Antibody side chains at a mixed charged and nonpolar site on Alba

The chemical problem at this site on the DNA/RNA-binding protein Alba, from a Candidatus Bathyarchaeota archaeon, is that nonpolar and charged residues sit side by side along a helix and nearby loops. A binder covering one kind also has to accommodate the other. Ours is an antibody Fv, with each chain numbered sequentially. All structures and binding effects here are computed predictions, and none is a measurement.

Target: MGDTVIVGGKPIMNYIVACITLFNAGRPRIKVRARGKNISRAVDVVEMLRRVFVKDLEIEKIEIGTDLLKDEAGNERNISTISITLHKAQPGEE

Starting Fv: VH: QVQLVQSGAEVKKPGASVKVSCKASGYTFTAHNINWVRQAPGQGLEWMGEILIEFDFAYYDEKFQGRVTMTRDTSISTAYMELSRLRSDDTAVYYCARPNYRTRHSFDYWGQGTTVTVSS VL: DIQMTQSPSFLSASVGDRVTITCRASQSVRRFLAWYQQKPEKAPKRLIYKASSLQSGVPSRFSGSGSGTEFTLTISSLQPEDFATYYCQQSLGIAITFGQGTKLEIK

Structure prediction before any mutation:
């Protein structure tokens, strides 16, 4: 189990629960990643998470980039990516 | 100016439902959530739940789970709270309130309150 | 749920007195703590947010302090218009909770 949640087409709450689960397991830092049309959904996950569920959450950094995707026929295309690194304060931190 | 204006007083019989409205003005309605808080006569403040206006997602205090529904209509900047299967101890003033993320989710504005009386 | 306990529940004081109301949380709420004033038949009004930040328009005789589990609201020189009930509120938990209230009566 890694420290990365990849946001796809499932209900946004699935990804929020995944993030909460990782933080509740004691992970102080996780990444939320998405590609293409799911980039806006990843931002929604992070904003909902920090506004409601993990109110002391900090956004450490936001990275954008490009991946190559291959379909089943082997055709390649570029797709935009985002990686949002989240930090949760540990117990006892101010 | 930010305002939250609630619907008028309600008198209900046990077993009925009540739906209270909260009309927001003076800010972008989807930029803030709405919380519902009630206060029985002579008692303290009791948080009931929150609706995330932007996402149309609501969550409730455990004691109201299954009896409360919080909704909104963004076309008229109005939030709603519906409480079903009313009983006499649901008699209270019901408030809507706006949290502010920048003040760590404290409530910067409150509606004027809606008195709901449940009597047989 | 994070439980908030206020003390005292009732307080009687004279105009000009310094009064202090205490709020204790069952677990750390860091600085996710606010204070509200409520007068009879009125909605609550926010006085303090983030434990110690004074709401605009609130008289400077009001102050808040604390972090973690222990918090205080202080009125440095009580005025007749300060007769009200005061509530603390934590906002760190998913469920928002209030203290039971402190009714401040003027002697």
């Amino acid at each position: 189990m890694g420290d990365t949640v990849i946001v796809g087409g499932k209900p946004i709450m699935n990804y929020i629960v995944a993030c909460i689960t990782l933080f509740n397991a004691g992970r102080p830092r996780i990444k939320v990643r998405a590609r293409g049309k799911n980039i806006s959904r990843a931002v929604d996950v992070v904003e909902m998470l920090r506004r409601v569920f993990v109110k002391d959450l900090e956004i450490e950094k936001i990275e954008i980039g490009t991946d190559l995707l291959k379909d089943e026929a082997g055709n390649e295309r570029n797709i935009s990516t985002i990686s949002i690194t989240l930090h949760k304060a540990q117990p006892g931190e101010e | 100016q930010v305002q939250l204006v609630q619907s008028g007083a309600e008198v209900k019989k046990p077993g009925a439902s009540v739906k209270v409205s909260c009309k927001a003005s003076g800010y972008t309605f989807t930029a803030h959530n709405i919380n519902w808080v009630r206060q029985a006569p002579g008692q303290g403040l009791e948080w009931m739940g929150e609706i995330l206006i932007e996402f149309d997602f609501a969550y409730y205090d455990e004691k109201f789970q299954g009896r409360v529904t919080m909704t909104r209509d963004t076309s008229i900047s109005t939030a709603y709270m519906e409480l079903s299967r009313l009983r006499s101890d649901d008699t209270a003033v019901y408030y809507c309130a706006r949290p502010n993320y920048r003040t760590r989710h404290s409530f910067d504005y409150w509606g004027q309150g809606t008195t709901v009386t449940v009597s047989s | 749920d994070i439980q908030m306990t206020q003390s005292p529940s009732f307080l009687s004081a004279s105009v000009g007195d310094r009064v202090t109301i205490t709020c204790r949380a069952s677990q750390s709420v860091r600085r996710f703590l606010a204070w509200y004033q409520q007068k009879p038949e009125k909605a609550p009004k926010r006085l303090i947010y983030k434990a110690s930040s004074l709401q605009s328009g609130v008289p400077s005789r009001f102050s808040g302090s604390g972090s973690g589990t222990e918090f205080t609201l202080t009125i440095s020189s009580l005025q007749p218009e300060d007769f009200a009930t005061y509530y603390c509120q934590q906002s760190l938990g998913i469920a928002i909770t209030f203290g039971q209230g402190t009714k401040l009566e003027i002697k």

At the start, VH mostly faces the target helix from D44 to F53, while VL mostly meets target loop residues K55, D56 and E94. Each design is compared with the template, meaning the best design so far.

1. F to W at position 32 of VL is predicted to weaken binding. In CDR-L1, the phenylalanine rests against target K55 and D56. The larger indole may not fit that space, but the variant cannot be placed reliably on the target, so crowding is only a guess. The template keeps F32.

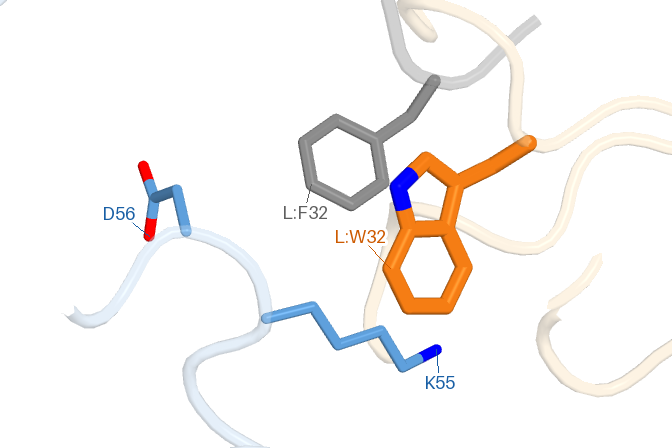
VL F to W at position 32 beside target K55 and D56, with the old side chain gray, the new one orange and target residues blue. Throughout, dashed lines are the polar contacts of just the one model drawn; the description keeps to bonds found in a majority of the models.

2. F to T at position 32 of VL is likely to be detrimental to predicted binding, relative to the template. Again there is no trustworthy structure. A short, branched threonine probably cannot cover target K55 and D56 as a flat ring does. Together with the tryptophan result, this suggests a preference for something near phenylalanine's size.

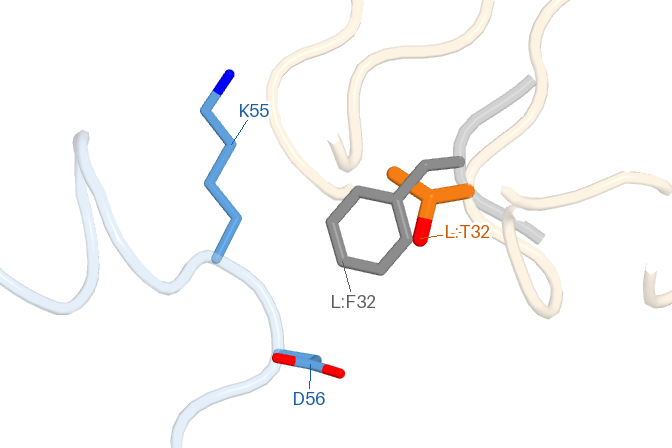
VL F to T at position 32, with target K55 and D56.

3. With I to W at position 96 of VL, the design is predicted to perform worse than the template. This CDR-L3 isoleucine only grazes target K55, and the variant's binding geometry is uncertain. The contacts do not explain the loss, though a bulky ring could disturb the loop.

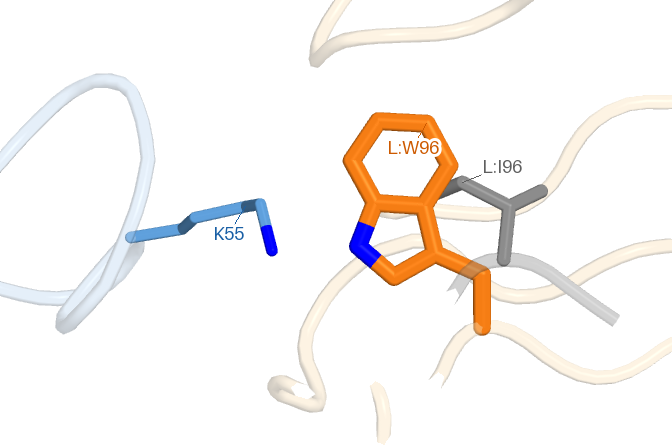
VL I to W at position 96, with target K55.

4. E to Y at position 54 of VH improves predicted binding. The CDR-H2 glutamate forms a salt bridge with target R51, whereas the tyrosine just brushes target D44. That exchange does not account for the gain. One possibility is that a negative charge is poorly placed so near the acidic part of the helix. This design becomes the template.

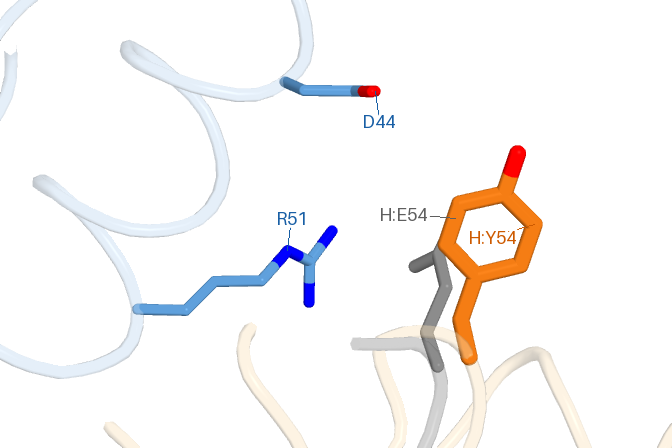
VH E to Y at position 54, with target D44 and R51.

5. H to Y at position 32 of VH is expected to be neutral for binding. Neither ring makes a lasting contact with the target from this CDR-H1 position, so the tyrosine presumably has nothing to work with. The histidine stays.

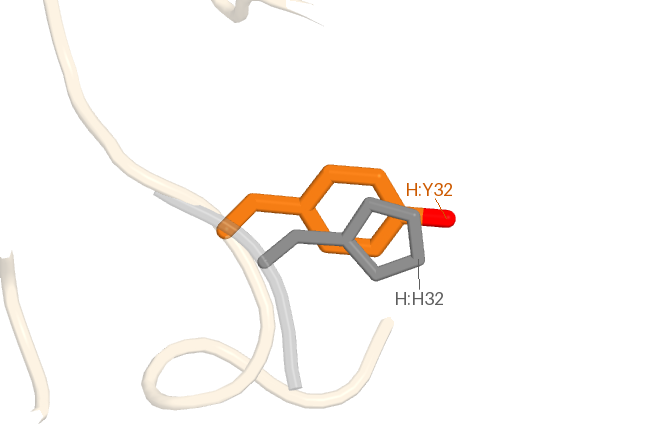
VH H to Y at position 32, with no target residue near enough to draw.

6. The design with S to T at position 91 of VL is computed to be on par with the template. Both residues hydrogen bond to target K55 through their own backbone in CDR-L3, which may be why an added methyl matters little. Elsewhere, VH F57 gains packing against target M13, and VL R31 loses a salt bridge that it makes with target E94 in the template. The mutation is not kept.

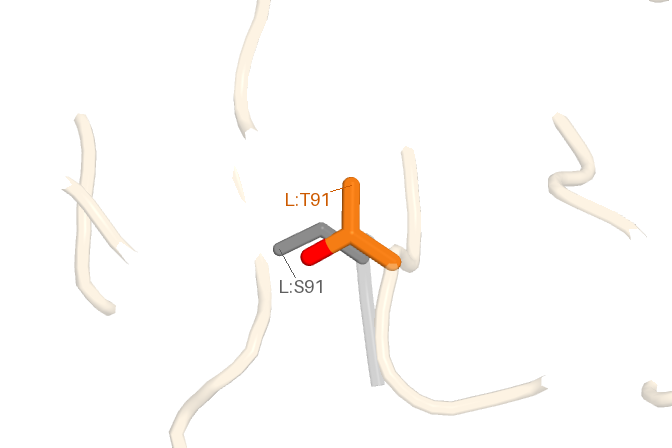
VL S to T at position 91, with no target residue within drawing range.

7. Y to F at position 101 of VH has essentially no effect on predicted binding. Either CDR-H3 ring lies against target R50 and R51, so the hydroxyl appears dispensable in this template. The salt bridge from VL R31 to target E94 disappears here too, at no evident cost. VH Y101 remains.

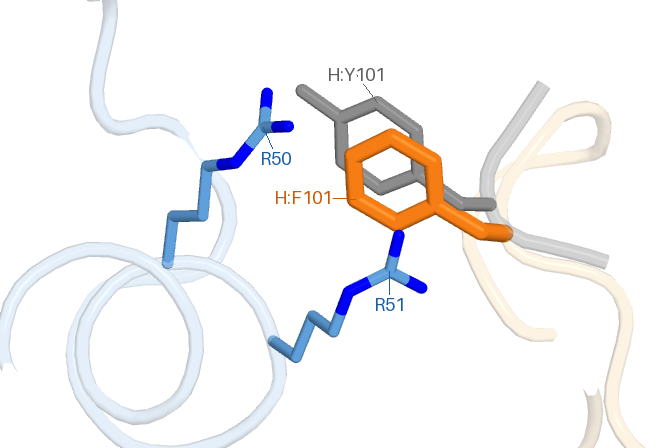
VH Y to F at position 101, with target R50 and R51.

8. N to D at position 33 of VH is expected to benefit binding. The CDR-H1 asparagine has no stable target contact, but the similarly sized aspartate forms a salt bridge with target R51. The likely advantage is a well-placed countercharge for an arginine that lost its partner in design 4. VL I94 also gains packing against target V52, while the bridge from VL R31 to target E94 is lost. The template now carries VH D33 and Y54.

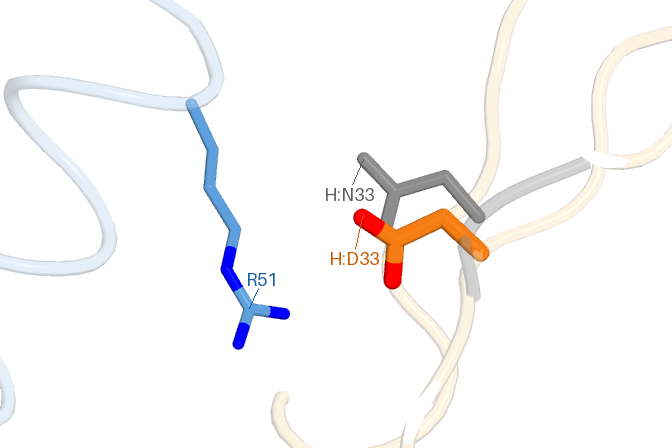
VH N to D at position 33, with target R51.

9. With F to V at position 55 of VH, the design is predicted to perform far worse than the template. The CDR-H2 phenylalanine spans target D44, E47 and M48, while valine reaches only M48. Being hydrophobic is apparently not enough here: the side chain seems to need the breadth to lie across a turn of the helix.

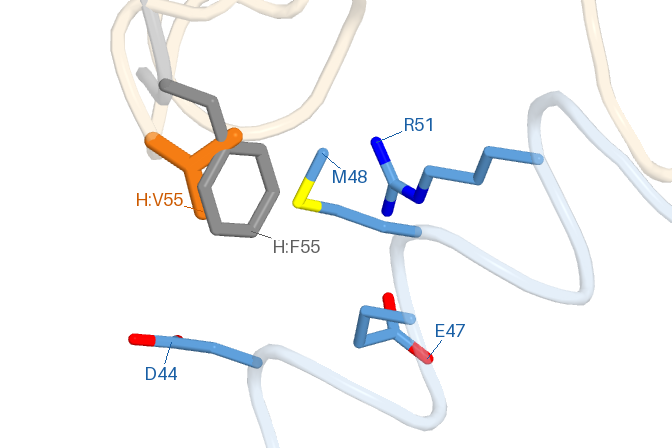
VH F to V at position 55, with target D44, E47, M48 and R51.

10. R to N at position 31 of VL leaves modelled binding about the same. In the current template this CDR-L1 arginine has only a glancing contact with target E94, and asparagine makes no persistent one. That fits the earlier designs in which its salt bridge vanishes without apparent harm. The template is unchanged.

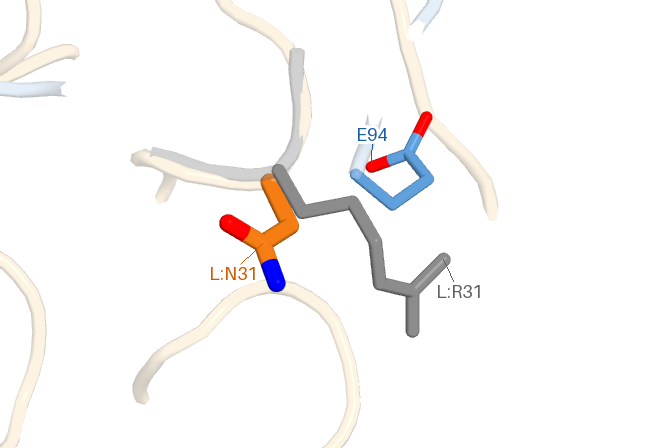
VL R to N at position 31, with target E94.

11. R to Y at position 30 of VL is expected to be highly detrimental to binding. This CDR-L1 arginine forms a salt bridge with target D56, hydrogen bonds to the backbone of target E93 and E94, and packs against E94. No dependable pose emerges for the variant. Tyrosine has neither the charge nor the spread of hydrogen bond donors, so it probably cannot tie these target segments together.

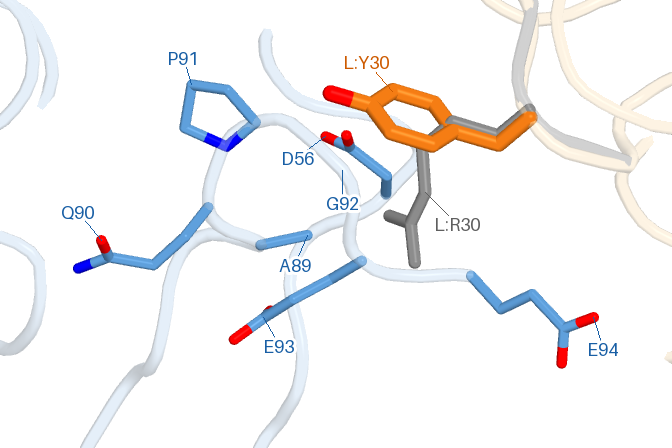
VL R to Y at position 30, overlaid on the template's pose, with target D56 and A89 through E94.

12. The design with L to Y at position 52 of VH is computed to do worse than the template. Leucine sits against target R51 and V52, and tyrosine keeps only V52. VH Y59 and VL I94 both lose their packing with V52, and VL R30 loses its hydrogen bond to the target E94 backbone. The larger ring may be prying neighboring contacts apart.

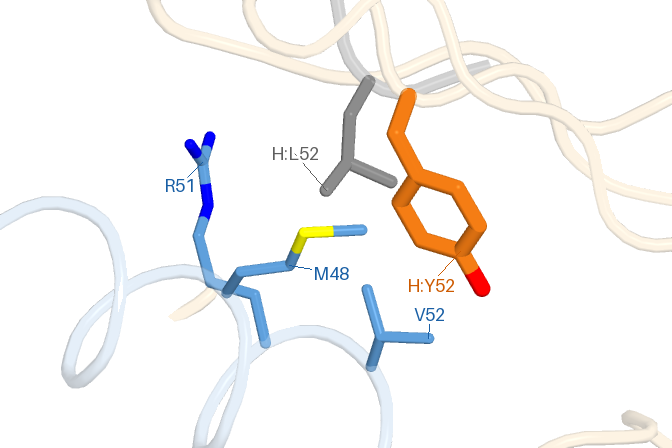
VH L to Y at position 52, with target M48, R51 and V52.

13. L to D at position 52 of VH greatly weakens predicted binding. Aspartate forms a salt bridge with target R51, and VL R31 regains its bridge with target E94, but neither VH position 52 nor VL I94 now packs against target V52. Both mutations at this position reduce the cover over V52, suggesting that a snug nonpolar fit is worth more here than extra ion pairs.

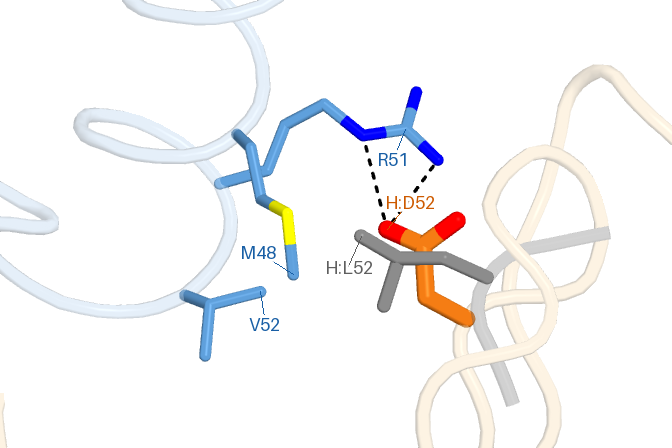
VH L to D at position 52, with target M48, R51 and V52.

14. F to Y at position 32 of VL is likely to be neutral for predicted binding. Tyrosine preserves the packing against target K55 and D56 and adds a hydrogen bond to the K55 backbone, while the backbone of VL S91 loses its bond to K55. The exchange may simply cancel out. Unlike tryptophan and threonine, tyrosine retains the original ring shape, which could explain why it is tolerated. VL F32 stays.

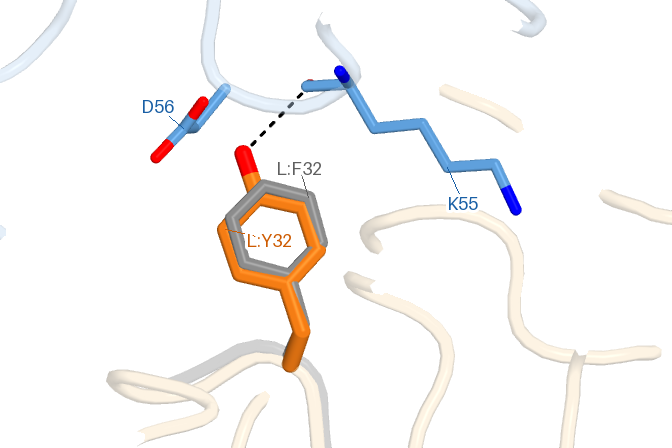
VL F to Y at position 32, with target K55 and D56.

15. With Y to E at position 101 of VH, the design is predicted to perform on par with the template. Packing against target R51 gives way to a salt bridge with target R50. Meanwhile VH H105 loses contact with R51, and VL R30 loses its hydrogen bond to the target E94 backbone. Gains and losses seem to balance, and the mutation is not carried forward.

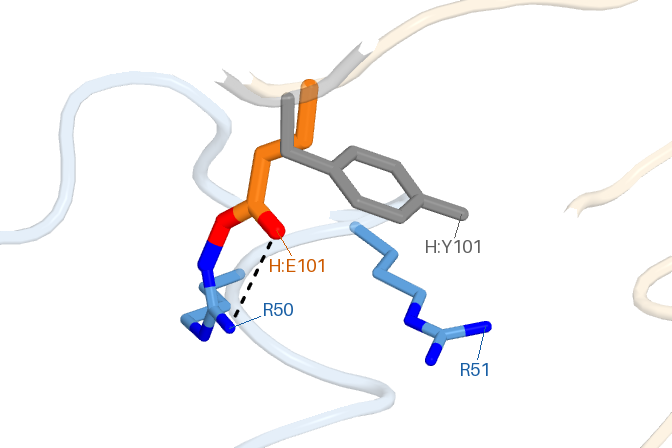
VH Y to E at position 101, with target R50 and R51.

16. I to Y at position 94 of VL has no clear effect on computed binding. Both CDR-L3 residues cover target V52 and F53. The tyrosine adds a backbone hydrogen bond to target K55 as VL S91 loses its own, and VH F57 picks up contact with V52. There appears to be room for a ring but no net reward, so the isoleucine stays.

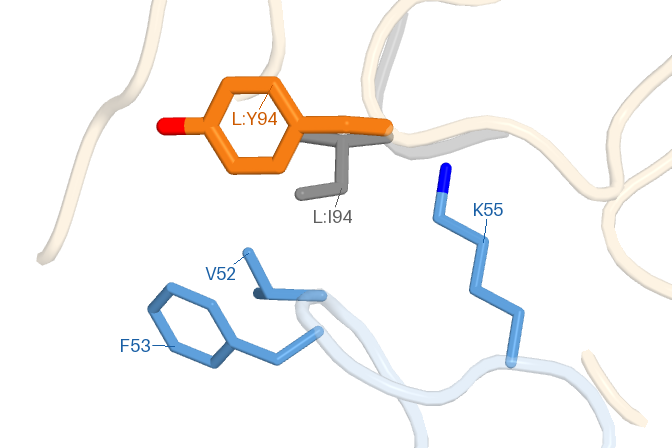
VL I to Y at position 94, with target V52, F53 and K55.

17. F to K at position 55 of VH is expected to be detrimental to binding. Lysine forms a salt bridge with target D44 but gives up the ring's packing across D44, E47 and M48. VL R30 also loses its bond to the target E94 backbone. The penalty is smaller than with valine, perhaps because the ion pair partly repays the lost packing.

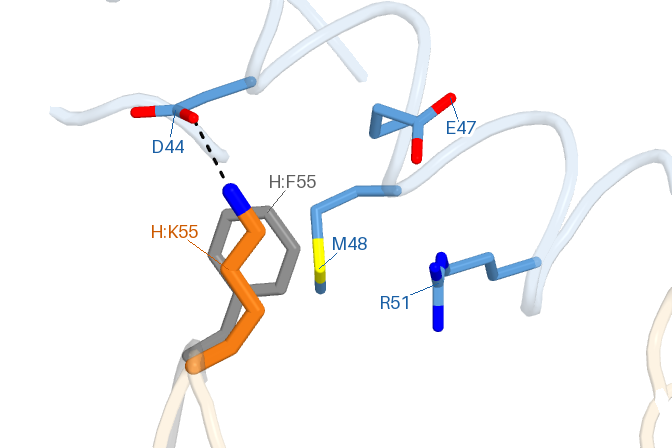
VH F to K at position 55, with target D44, E47, M48 and R51.

18. The design with R to F at position 30 of VL is predicted to perform far worse than the template. Its placement on the target is too uncertain to read contacts from. Phenylalanine cannot reproduce arginine's polar interactions with target D56, E93 and E94, and the similar result with tyrosine suggests that those are what this position needs.

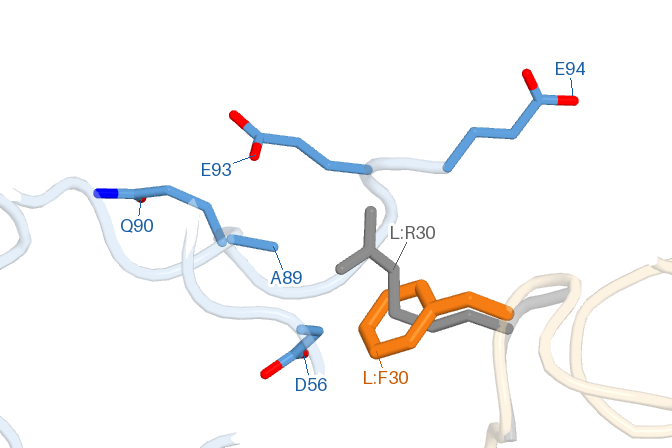
VL R to F at position 30, overlaid on the template's pose, with target D56, A89, Q90, E93 and E94.

The best of the series is design 8, which combines N to D at position 33 and E to Y at position 54, both in VH. It is predicted to bind far better than the start, with moderate confidence in the modelled interface.

Final Fv: VH: QVQLVQSGAEVKKPGASVKVSCKASGYTFTAHDINWVRQAPGQGLEWMGEILIYFDFAYYDEKFQGRVTMTRDTSISTAYMELSRLRSDDTAVYYCARPNYRTRHSFDYWGQGTTVTVSS VL: DIQMTQSPSFLSASVGDRVTITCRASQSVRRFLAWYQQKPEKAPKRLIYKASSLQSGVPSRFSGSGSGTEFTLTISSLQPEDFATYYCQQSLGIAITFGQGTKLEIK

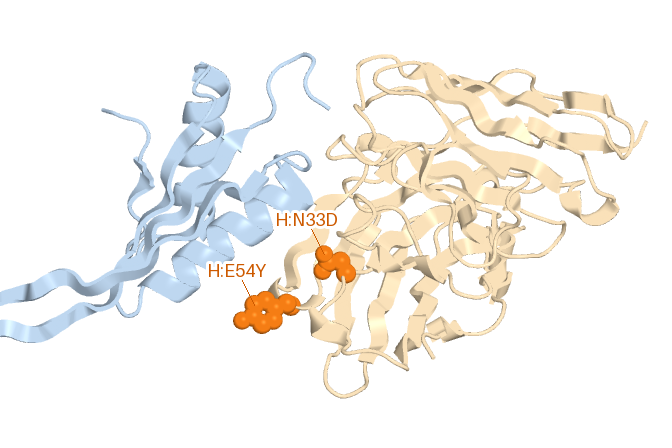
The final complex, with the target pale blue, the binder pale orange and the side chains that differ from the start as orange spheres.

Along the target helix, the predictions favor a broad aromatic at VH 55 over target D44, E47 and M48, a leucine at VH 52 against target R51 and V52, and an aspartate at VH 33 to pair with R51. VH F57, VH Y59 and VL I94 complete the nonpolar cover. Tyrosine is preferred to glutamate at VH 54, for reasons the contacts leave open.

At the target loops, they favor arginine at VL 30 for target D56 and the E93 and E94 backbone, and phenylalanine or tyrosine at VL 32, with the CDR-L3 backbone holding target K55. VH 32 and 101 and VL 31, 91 and 94 tolerate the mutations tried.

They argue against aromatics at VL 30, tryptophan at VL 32 or 96, tyrosine at VH 52, and small replacements for the rings at VL 32 and VH 55. They also disfavor trading the packing at VH 52 or 55 for a salt bridge: the added charge that helps predicted binding is the one that leaves the nonpolar contacts intact.